Q: What is the target, and where does the binder sit?

A: It is a single-stranded DNA-binding protein from Nocardia, or possibly one domain of it. An antibody Fv covers several strands and neighboring loops, where hydrophobic patches lie beside charged side chains. None of these binders has been made or tested; structures and binding effects alike are predictions.

Q: Here is the target sequence: MQTSQVKGFIIGEVNLGFTPKGLAYCHFPVAFSQSVKNKNTDEWEKTKNVVLNATAWGDLAEFIGEKFEKFTEIELSGIVYEDTYTGNDGEERKSLKIDVRTVSGPLPKRGGGSSNGGWDV

And the starting antibody, numbered sequentially along each chain: VH: EVQLVESGGGLVQPGGSLRLSCAASGFEKHFNWTHWVRQAPGKGLEWVARIPPGSSRTRYADSVKGRFTISADTSKNTAYLQMNSLRAEDTAVYYCAREGNDGHDPDSGFSYWGQGTLVTVSS VL: DIQMTQSPSSLSASVGDRVTITCRASQDISYGGFYMLAWYQQKPGKAPKLLIYWRDILASGVPSRFSGSGSGTDFTLTISSLQPEDFATYYCQQEDRDYTTFGQGTKVEIK

The predicted pose of the binder on its target:
């Protein structure tokens, strides 16, 4: 089983929910890019963009849902796979997914949060 | 079926107040990022306010900041726009709009719109 | 505030024409190399309909004749072969941490 580490931005809703037994889960899309140097300008530019549909469970899901939101940078690791589902139009579709194992890197800044989403004591 | 229904529009005098509601039904999950967008007669779209799940980090357009308040009752899957100190330039159709809400259709655009409610501010 | 300026304000075209509409941001609107840019179609008396999000991703159910492109501050909506149902007003929209901004709109009329 192979894990991947990614650093990117949450570009959609962090959808936190709970199963009937109270197990937390969350879903959110993460975008990341790879930069390369442009030979013509000698400037770095982003040339590879990937969106992964992330899923986390349990305490990790609650942590992510509490501390992260759309437009927040996130660093995470997990198992990347391709999933097949039926779209709203009835067509078979594929999505890239990551089952999140860890979240790492800097936490979102406290001073920018609201009273509902802040760390304030 | 996913639906957004706005209500609470009407005629009001300058300086008055109105409270708009946006009731959501047919969504699989709890409350999602919800926006108010208005359109004055014959004009373009103007974003007004947004509220994320958990009500953290509400945001407002500069034209309404301090006069309008966005809020939500997640148990009713309903968002509200409290509009105070209304002015003639607030006359518009007010739409509510929602971003998507499942892990299969990642969208950050306004995928769902209500049909709008008219607010007329006039003496 | 980021300003979004659309061009042209209106255009006349025939069925089958290739139509391009541009949208210019007052500053770079990328988010980690991603553009939180959308395009909407609106017909008179109706709510807007999402066409494109993340600059170039077609929303569900939107015909493939619609496409988006651009980078930095300059973005384009293209309709490769205009159909009768495409006569409408089109808006670009950006979203960032603090604001959402719509362009002024482009009305596409039948010639």
């Amino acid at each position: 089983m192979q894990t991947s580490q990614v650093k990117g931005f949450i570009i959609g809703e962090v959808n936190l929910g709970f199963t009937p037994k109270g197990l937390a889960y969350c879903h959110f899309p993460v975008a990341f890019s790879q930069s390369v140097k442009n030979k013509n300008t000698d400037e770095w530019e982003k040339t590879k963009n990937v969106v992964l549909n992330a899923t986390a469970w349990g305490d990790l899901a609650e942590f992510i849902g509490e501390k992260f939101e759309k437009f927040t940078e996130i660093e995470l690791s997990g198992i990347v796979y391709e999933d097949t589902y039926t779209g709203n139009d009835g067509e078979e579709r594929k999505s890239l997914k990551i089952d999140v194992r860890t979240v790492s890197g800097p936490l979102p800044k406290r001073g920018g949060g609201s009273s509902n989403g802040g760390w304030d004591v | 079926e996913v639906q957004l229904v706005e209500s609470g529009g009407g005629l009001v005098q300058p300086g008055g107040s109105l409270r708009l509601s946006c009731a959501a039904s047919g969504f699989e999950k709890h409350f999602n990022w919800t926006h108010w967008v208005r359109q004055a007669p014959g004009k373009g779209l103007e974003w007004v306010a947004r509220i994320p799940p958990g009500s953290s980090r509400t945001r407002y357009a500069d034209s309404v900041k301090g006069r309008f308040t966005i809020s939500a009752d997640t148990s009713k899957n309903t968002a509200y726009l409290q509009m105070n100190s209304l002015r003639a330039e607030d006359t518009a159709v007010y739409y509510c709009a929602r971003e998507g809400n499942d892990g299969h259709d990642p969208d950050s655009g306004f995928s769902y719109w209500g049909q709008g409610t008219l607010v007329t501010v006039s003496s | 505030d980021i300003q979004m300026t659309q061009s042209p304000s209106s255009l006349s075209a025939s069925v089958g024409d290739r139509v391009t509409i541009t949208c210019r941001a007052s500053q770079d609107i990328s988010y980690g190399g991603f553009y939180m840019l959308a395009w909407y179609q609106q017909k008179p008396g109706k709510a807007p309909k999402l066409l494109i999000y993340w600059r170039d991703i077609l929303a569900s159910g939107v015909p493939s004749r619609f496409s988006g492109s651009g980078s930095g501050t300059d973005f384009t909506l293209t309709i490769s072969s205009l159909q009768p149902e495409d006569f409408a007003t089109y808006y670009c929209q950006q979203e960032d941490r603090d604001y959402t901004t719509f362009g002024q709109g482009t009305k596409v009329e039948i010639k």

Which parts meet at the outset?

A: Light-chain CDR-L1 lies against target F9, I11, V51 and F71. Heavy-chain E99 and light-chain E95 pair with target K70, and heavy-chain CDR-H3 reaches across to target Y85.

Q: True or false: heavy-chain S56G and H104Y with light-chain D96T strengthen binding.

A: False; predicted binding is essentially unchanged. In CDR-H3, Y104 keeps the histidine's contact with target Y85, leans against target K97 and hydrogen bonds to target D83. The other two positions hardly engage the target. The added contacts bring no net gain in this combination, so the starting antibody remains the working design.

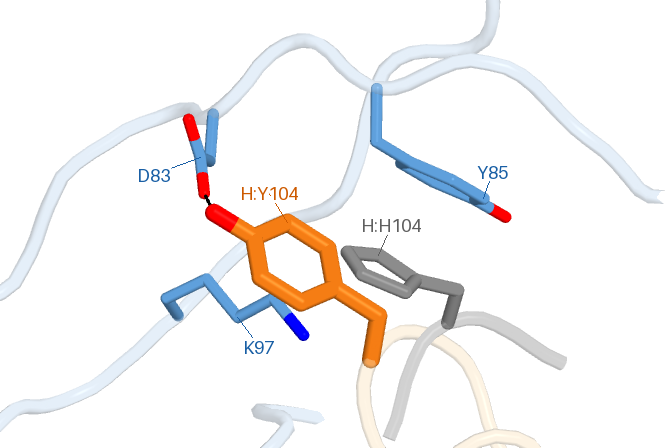
Heavy-chain H104Y beside target D83, Y85 and K97, with the old side chain gray, the new one orange and target residues blue. Here and below, any dashes link polar atoms that lie close in one sampled model; some don't hold up in repeat predictions, and the text doesn't count them.

Q: Consider heavy-chain R50K. Does it raise, lower or preserve binding?

A: It is predicted to preserve it. This CDR-H2 arginine only grazes target F71, and the lysine only grazes target E13. Heavy-chain N32 and W33 gain hydrogen bonds to target N15 and E13, but without overall benefit, and the change is not kept.

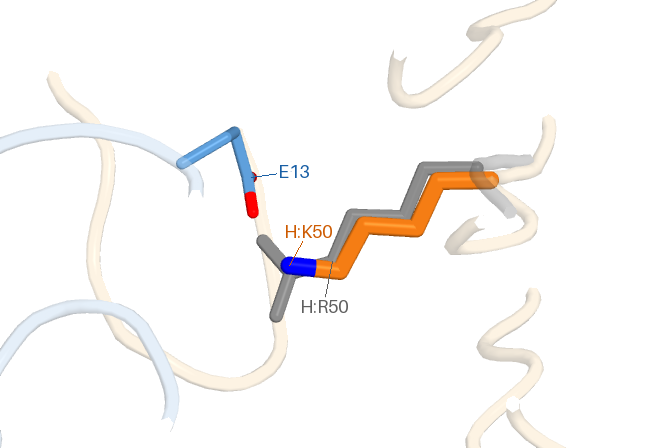
Heavy-chain R50K near target E13, with the old binder laid onto the new pose.

Q: Would heavy-chain G100I with light-chain Y31P and D96M be a step backward?

A: Yes, predicted binding worsens greatly, and no reliable pose emerges. Light-chain Y31 rests against target F9 and F71; proline removes that aromatic ring and constrains the backbone. Heavy-chain G100 and light-chain D96 make only glancing contact beforehand. Losing the ring is a plausible cause, but it is not isolated.

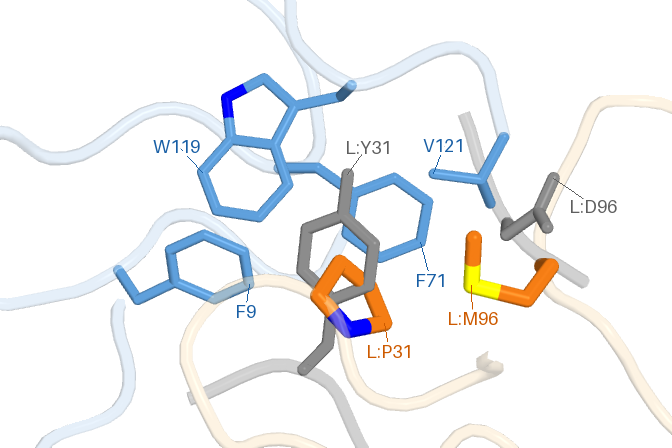
Light-chain Y31P and D96M, with target F9, F71, W119 and V121.

Q: If a mutant with heavy-chain H104F and light-chain Y31K and E95Q were made, would it lose grip?

A: Yes, its grip is expected to loosen. The pose is uncertain, so only the old contacts offer clues. K31 puts a charge where a ring meets target F9 and F71, Q95 gives up the charge that pairs with target K70, and F104 removes the polar atoms beside target Y85. Any could contribute.

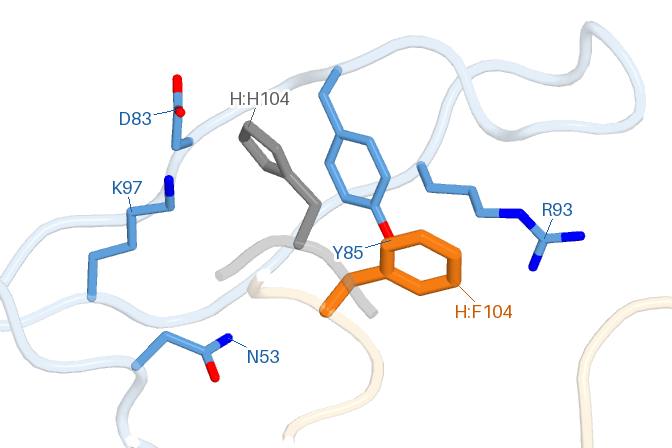
Heavy-chain H104F laid onto the earlier design's pose, near target N53, D83, Y85, R93 and K97.

Q: True or false: light-chain E95G strengthens binding.

A: False; predicted binding gets much weaker, with no dependable pose. This CDR-L3 glutamate forms a salt bridge with target K70 and lies against target F71. Glycine can do neither and may also loosen the loop. Since the change stands alone, the position evidently matters.

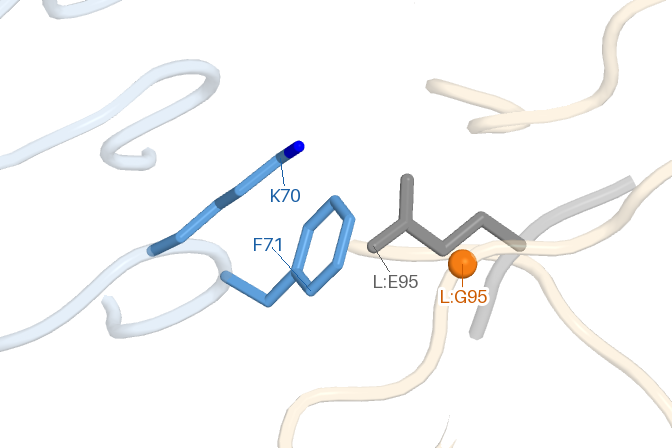
Light-chain E95G beside target K70 and F71.

Q: Consider heavy-chain P52Q and H104Y with light-chain Y31F. Do they raise, lower or preserve binding?

A: They raise it in the predictions, and this mutant becomes the working design. In CDR-H2, Q52 hydrogen bonds to the backbone of target G65, where proline had no lasting contact. Y104 nestles among target D83, Y85, S95 and K97, bonding to D83. Light-chain F31 retains target F9 and F71 and adds I11, a hydrophobic cluster that should suit phenylalanine. H104Y appeared earlier without a gain, so its partners may matter, but none is isolated.

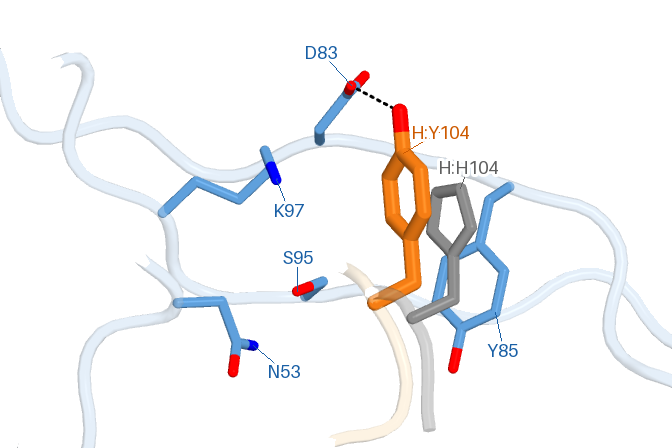
Heavy-chain H104Y among target N53, D83, Y85, S95 and K97.

Q: Would heavy-chain N101Q and S108T with light-chain D98F be a step backward?

A: Yes, computed binding worsens. Heavy-chain S108 hydrogen bonds to target K70 and the backbone of target I11, whereas threonine merely brushes them, perhaps because its methyl group fits poorly. Q101 still bonds to target N15 but loses the backbone of target E13. Light-chain position 98 stays clear of the target, while light-chain F34 and W54 lose contacts with target I11.

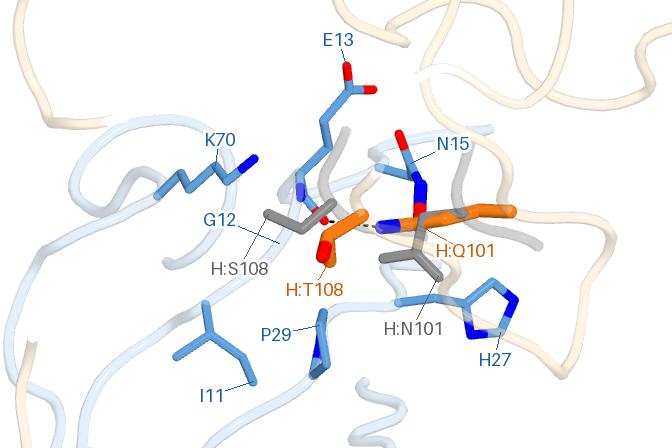
Heavy-chain N101Q and S108T, with target I11, G12, E13, N15 and K70.

Q: If heavy-chain H30G and light-chain F34Y and D98F were introduced, would the binder lose grip?

A: No, its modelled grip tightens, and all three join the working design. Light-chain Y34 covers the same target residues as phenylalanine: I11, A31, N49 and V51. Heavy-chain G30 just skims target L16, and light-chain F98 has no stable contact. Nearby, heavy-chain N32 and W33 pick up target N15. Glycine might let CDR-H1 settle, but the changed residues' own contacts do not explain the gain.

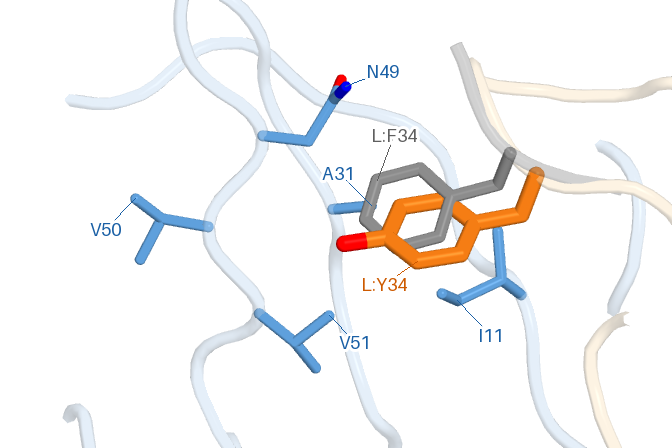
Light-chain F34Y against target I11, A31, N49, V50 and V51.

Q: True or false: heavy-chain R57K and Y104N with light-chain F98I strengthen binding.

A: False; predicted binding hardly moves, and the working design stands. Heavy-chain K57 loses arginine's salt bridge to target E69 but still bonds to the backbone of target G65 and E66, adding F68. N104 trades the ring's broad contact for hydrogen bonds to target Y85 and K97. Light-chain I98 remains off the interface. Polar replacements seem tolerable in this combination.

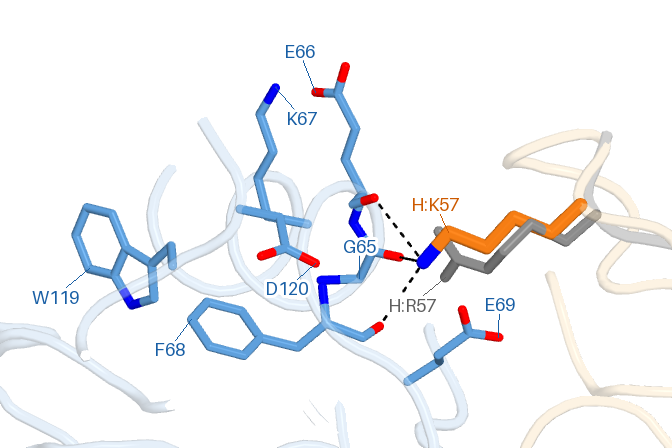
Heavy-chain R57K beside target G65, E66, K67, F68 and E69.

Q: Consider heavy-chain D105E. Does it raise, lower or preserve binding?

A: It is expected to preserve it. Both acids lie against target Y85 and hydrogen bond to it, suggesting that this CDR-H3 position has room for the extra methylene. The working design keeps aspartate.

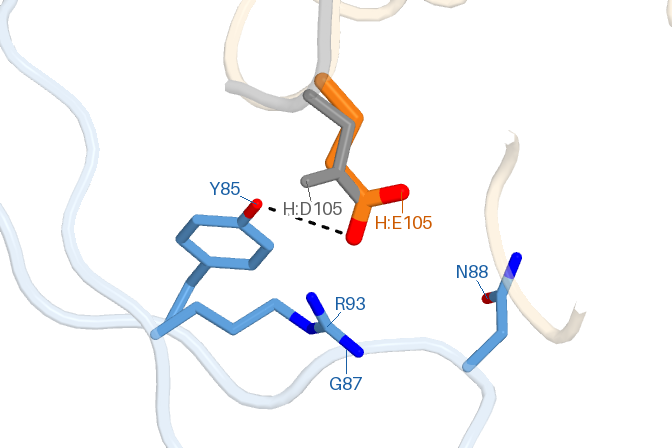
Heavy-chain D105E near target Y85, G87, N88 and R93.

Q: Would heavy-chain R57L with light-chain F31E and Y34F be a step backward?

A: Yes, predicted binding falls sharply and the pose shifts. Leucine cannot supply arginine's hydrogen bonds to the target G65 and E66 backbone or its salt bridge to E69. Light-chain E31 keeps target F9 but loses I11, F71 and T72, as might be expected of a charge in a hydrophobic patch. Light-chain F34 retains its contacts, making the other two changes likelier causes.

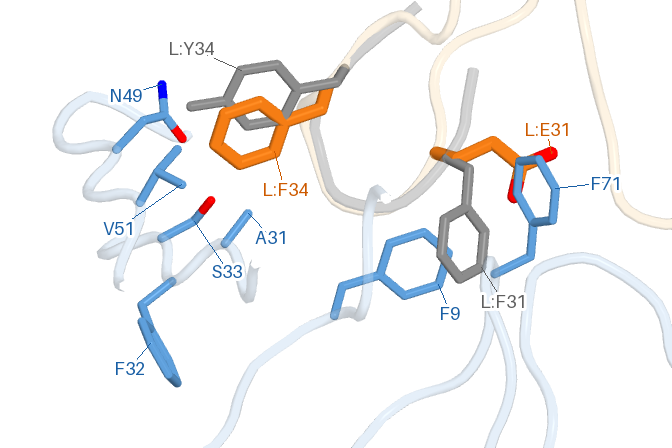
Light-chain Y34F and F31E, with target F9, A31, N49, V51 and F71.

Q: If the heavy-chain N32Y mutant were made, would it lose grip?

A: No, its grip is predicted to tighten, and it becomes the working design. Both residues in this CDR-H1 position rest against target N15, though the ring offers more surface. CDR-H3 also rearranges its contacts: heavy-chain D102 engages target Y85 and the backbone of N88, while heavy-chain N101, G103 and Y104 give up hydrogen bonds. The gain belongs to this change, but its mechanism may be partly indirect.

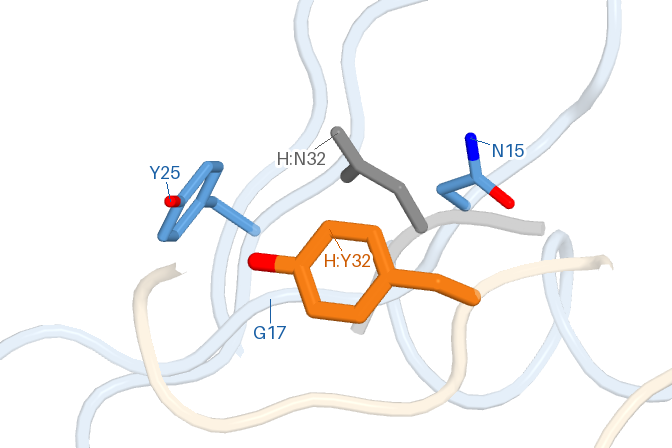
Heavy-chain N32Y beside target N15, G17 and Y25.

Q: True or false: heavy-chain N101Q, G103E and S108T strengthen binding.

A: False; modelled binding gets far weaker. N101 and G103 only skirt target N88, while Q101 reaches target G12, E13 and P29, and E103 reaches H27 and K97. T108 again loses serine's hydrogen bonds to target I11 and K70. The pose moves, and CDR-H1 loses its backbone pairing with target L16 and F18, which may outweigh the new contacts.

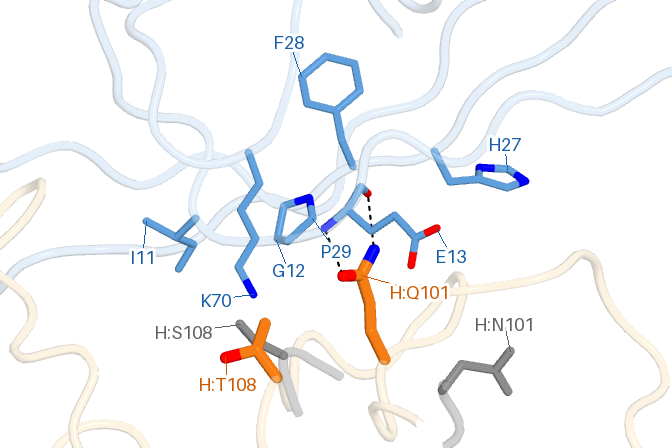
Heavy-chain N101Q and S108T, with target I11, G12, E13, P29 and K70.

Q: Consider heavy-chain F31V, N101Q and G103E. Do they raise, lower or preserve binding?

A: They lower it, by prediction. V31 keeps phenylalanine's backbone bond and side-chain contact with target L16. Q101 meets target N15, and E103 forms a salt bridge with target K97, but heavy-chain D102 lets go of target Y85 and N88. The trouble thus seems to lie in CDR-H3.

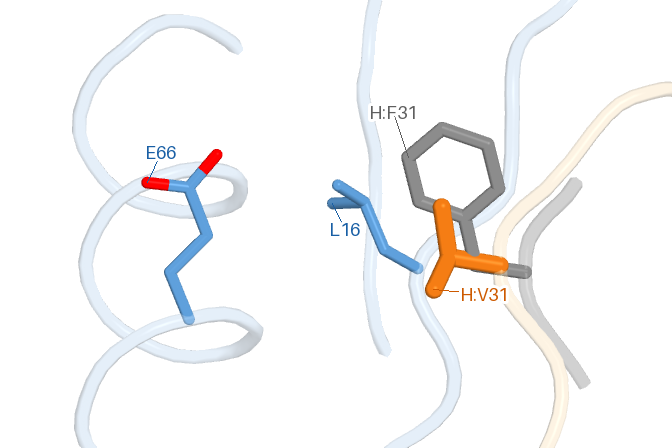
Heavy-chain F31V near target L16 and E66.

Q: Would heavy-chain G103E alone be a step backward?

A: Yes, a large one in the predictions. Where glycine hardly contacts the target, glutamate lies against target H27 and pairs with K97, yet heavy-chain D102 again loses target Y85 and N88. The loop probably needs glycine's small size or flexibility. This change could account for the losses in both preceding mutants.

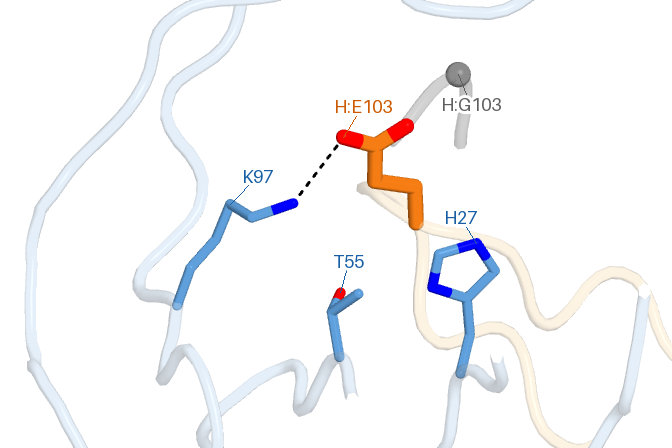
Heavy-chain G103E near target H27, T55 and K97, with the old binder laid onto the new pose.

Q: Which design comes out best overall?

A: The one carrying heavy-chain H30G, N32Y, P52Q and H104Y with light-chain Y31F, F34Y and D98F. It is predicted to bind far better than the start, with a confidently modelled interface.

Its sequence is: VH: EVQLVESGGGLVQPGGSLRLSCAASGFEKGFYWTHWVRQAPGKGLEWVARIQPGSSRTRYADSVKGRFTISADTSKNTAYLQMNSLRAEDTAVYYCAREGNDGYDPDSGFSYWGQGTLVTVSS VL: DIQMTQSPSSLSASVGDRVTITCRASQDISFGGYYMLAWYQQKPGKAPKLLIYWRDILASGVPSRFSGSGSGTDFTLTISSLQPEDFATYYCQQEDRFYTTFGQGTKVEIK

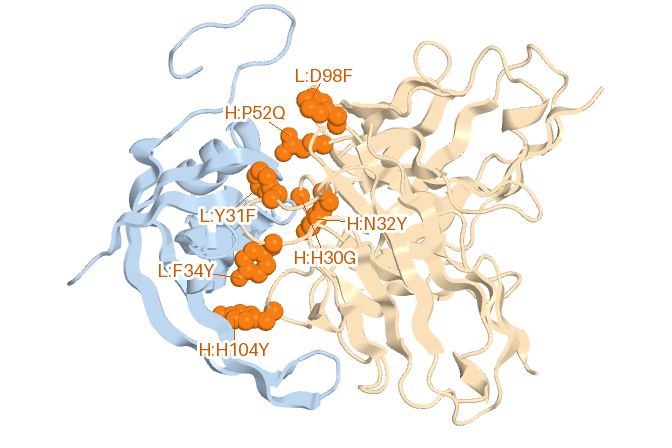
The final complex, with the target pale blue, the binder pale orange and side chains that differ from the start as orange spheres.

Q: What does this target want from a binder?

A: The predictions favor aromatic rings at light-chain 31 and 34, over the target's F9, I11, V51 and F71 surface, and glutamate at light-chain 95 beside target K70. On the heavy chain, they favor tyrosine at 32 against target N15, with CDR-H1 pairing along the backbone of target L16 and F18. Hydrogen-bond donors at heavy-chain 52 and 57 suit the backbone around target G65. Around target Y85, acids fit at heavy-chain 102 and 105, with tyrosine or, in one combination, asparagine at 104.

The clearest things to avoid are glycine at light-chain 95 and glutamate in place of heavy-chain G103, even though it gains a salt bridge. Proline or a charge at light-chain 31, and heavy-chain R57L, N101Q and S108T, also accompany weaker predicted binding, but only alongside other changes.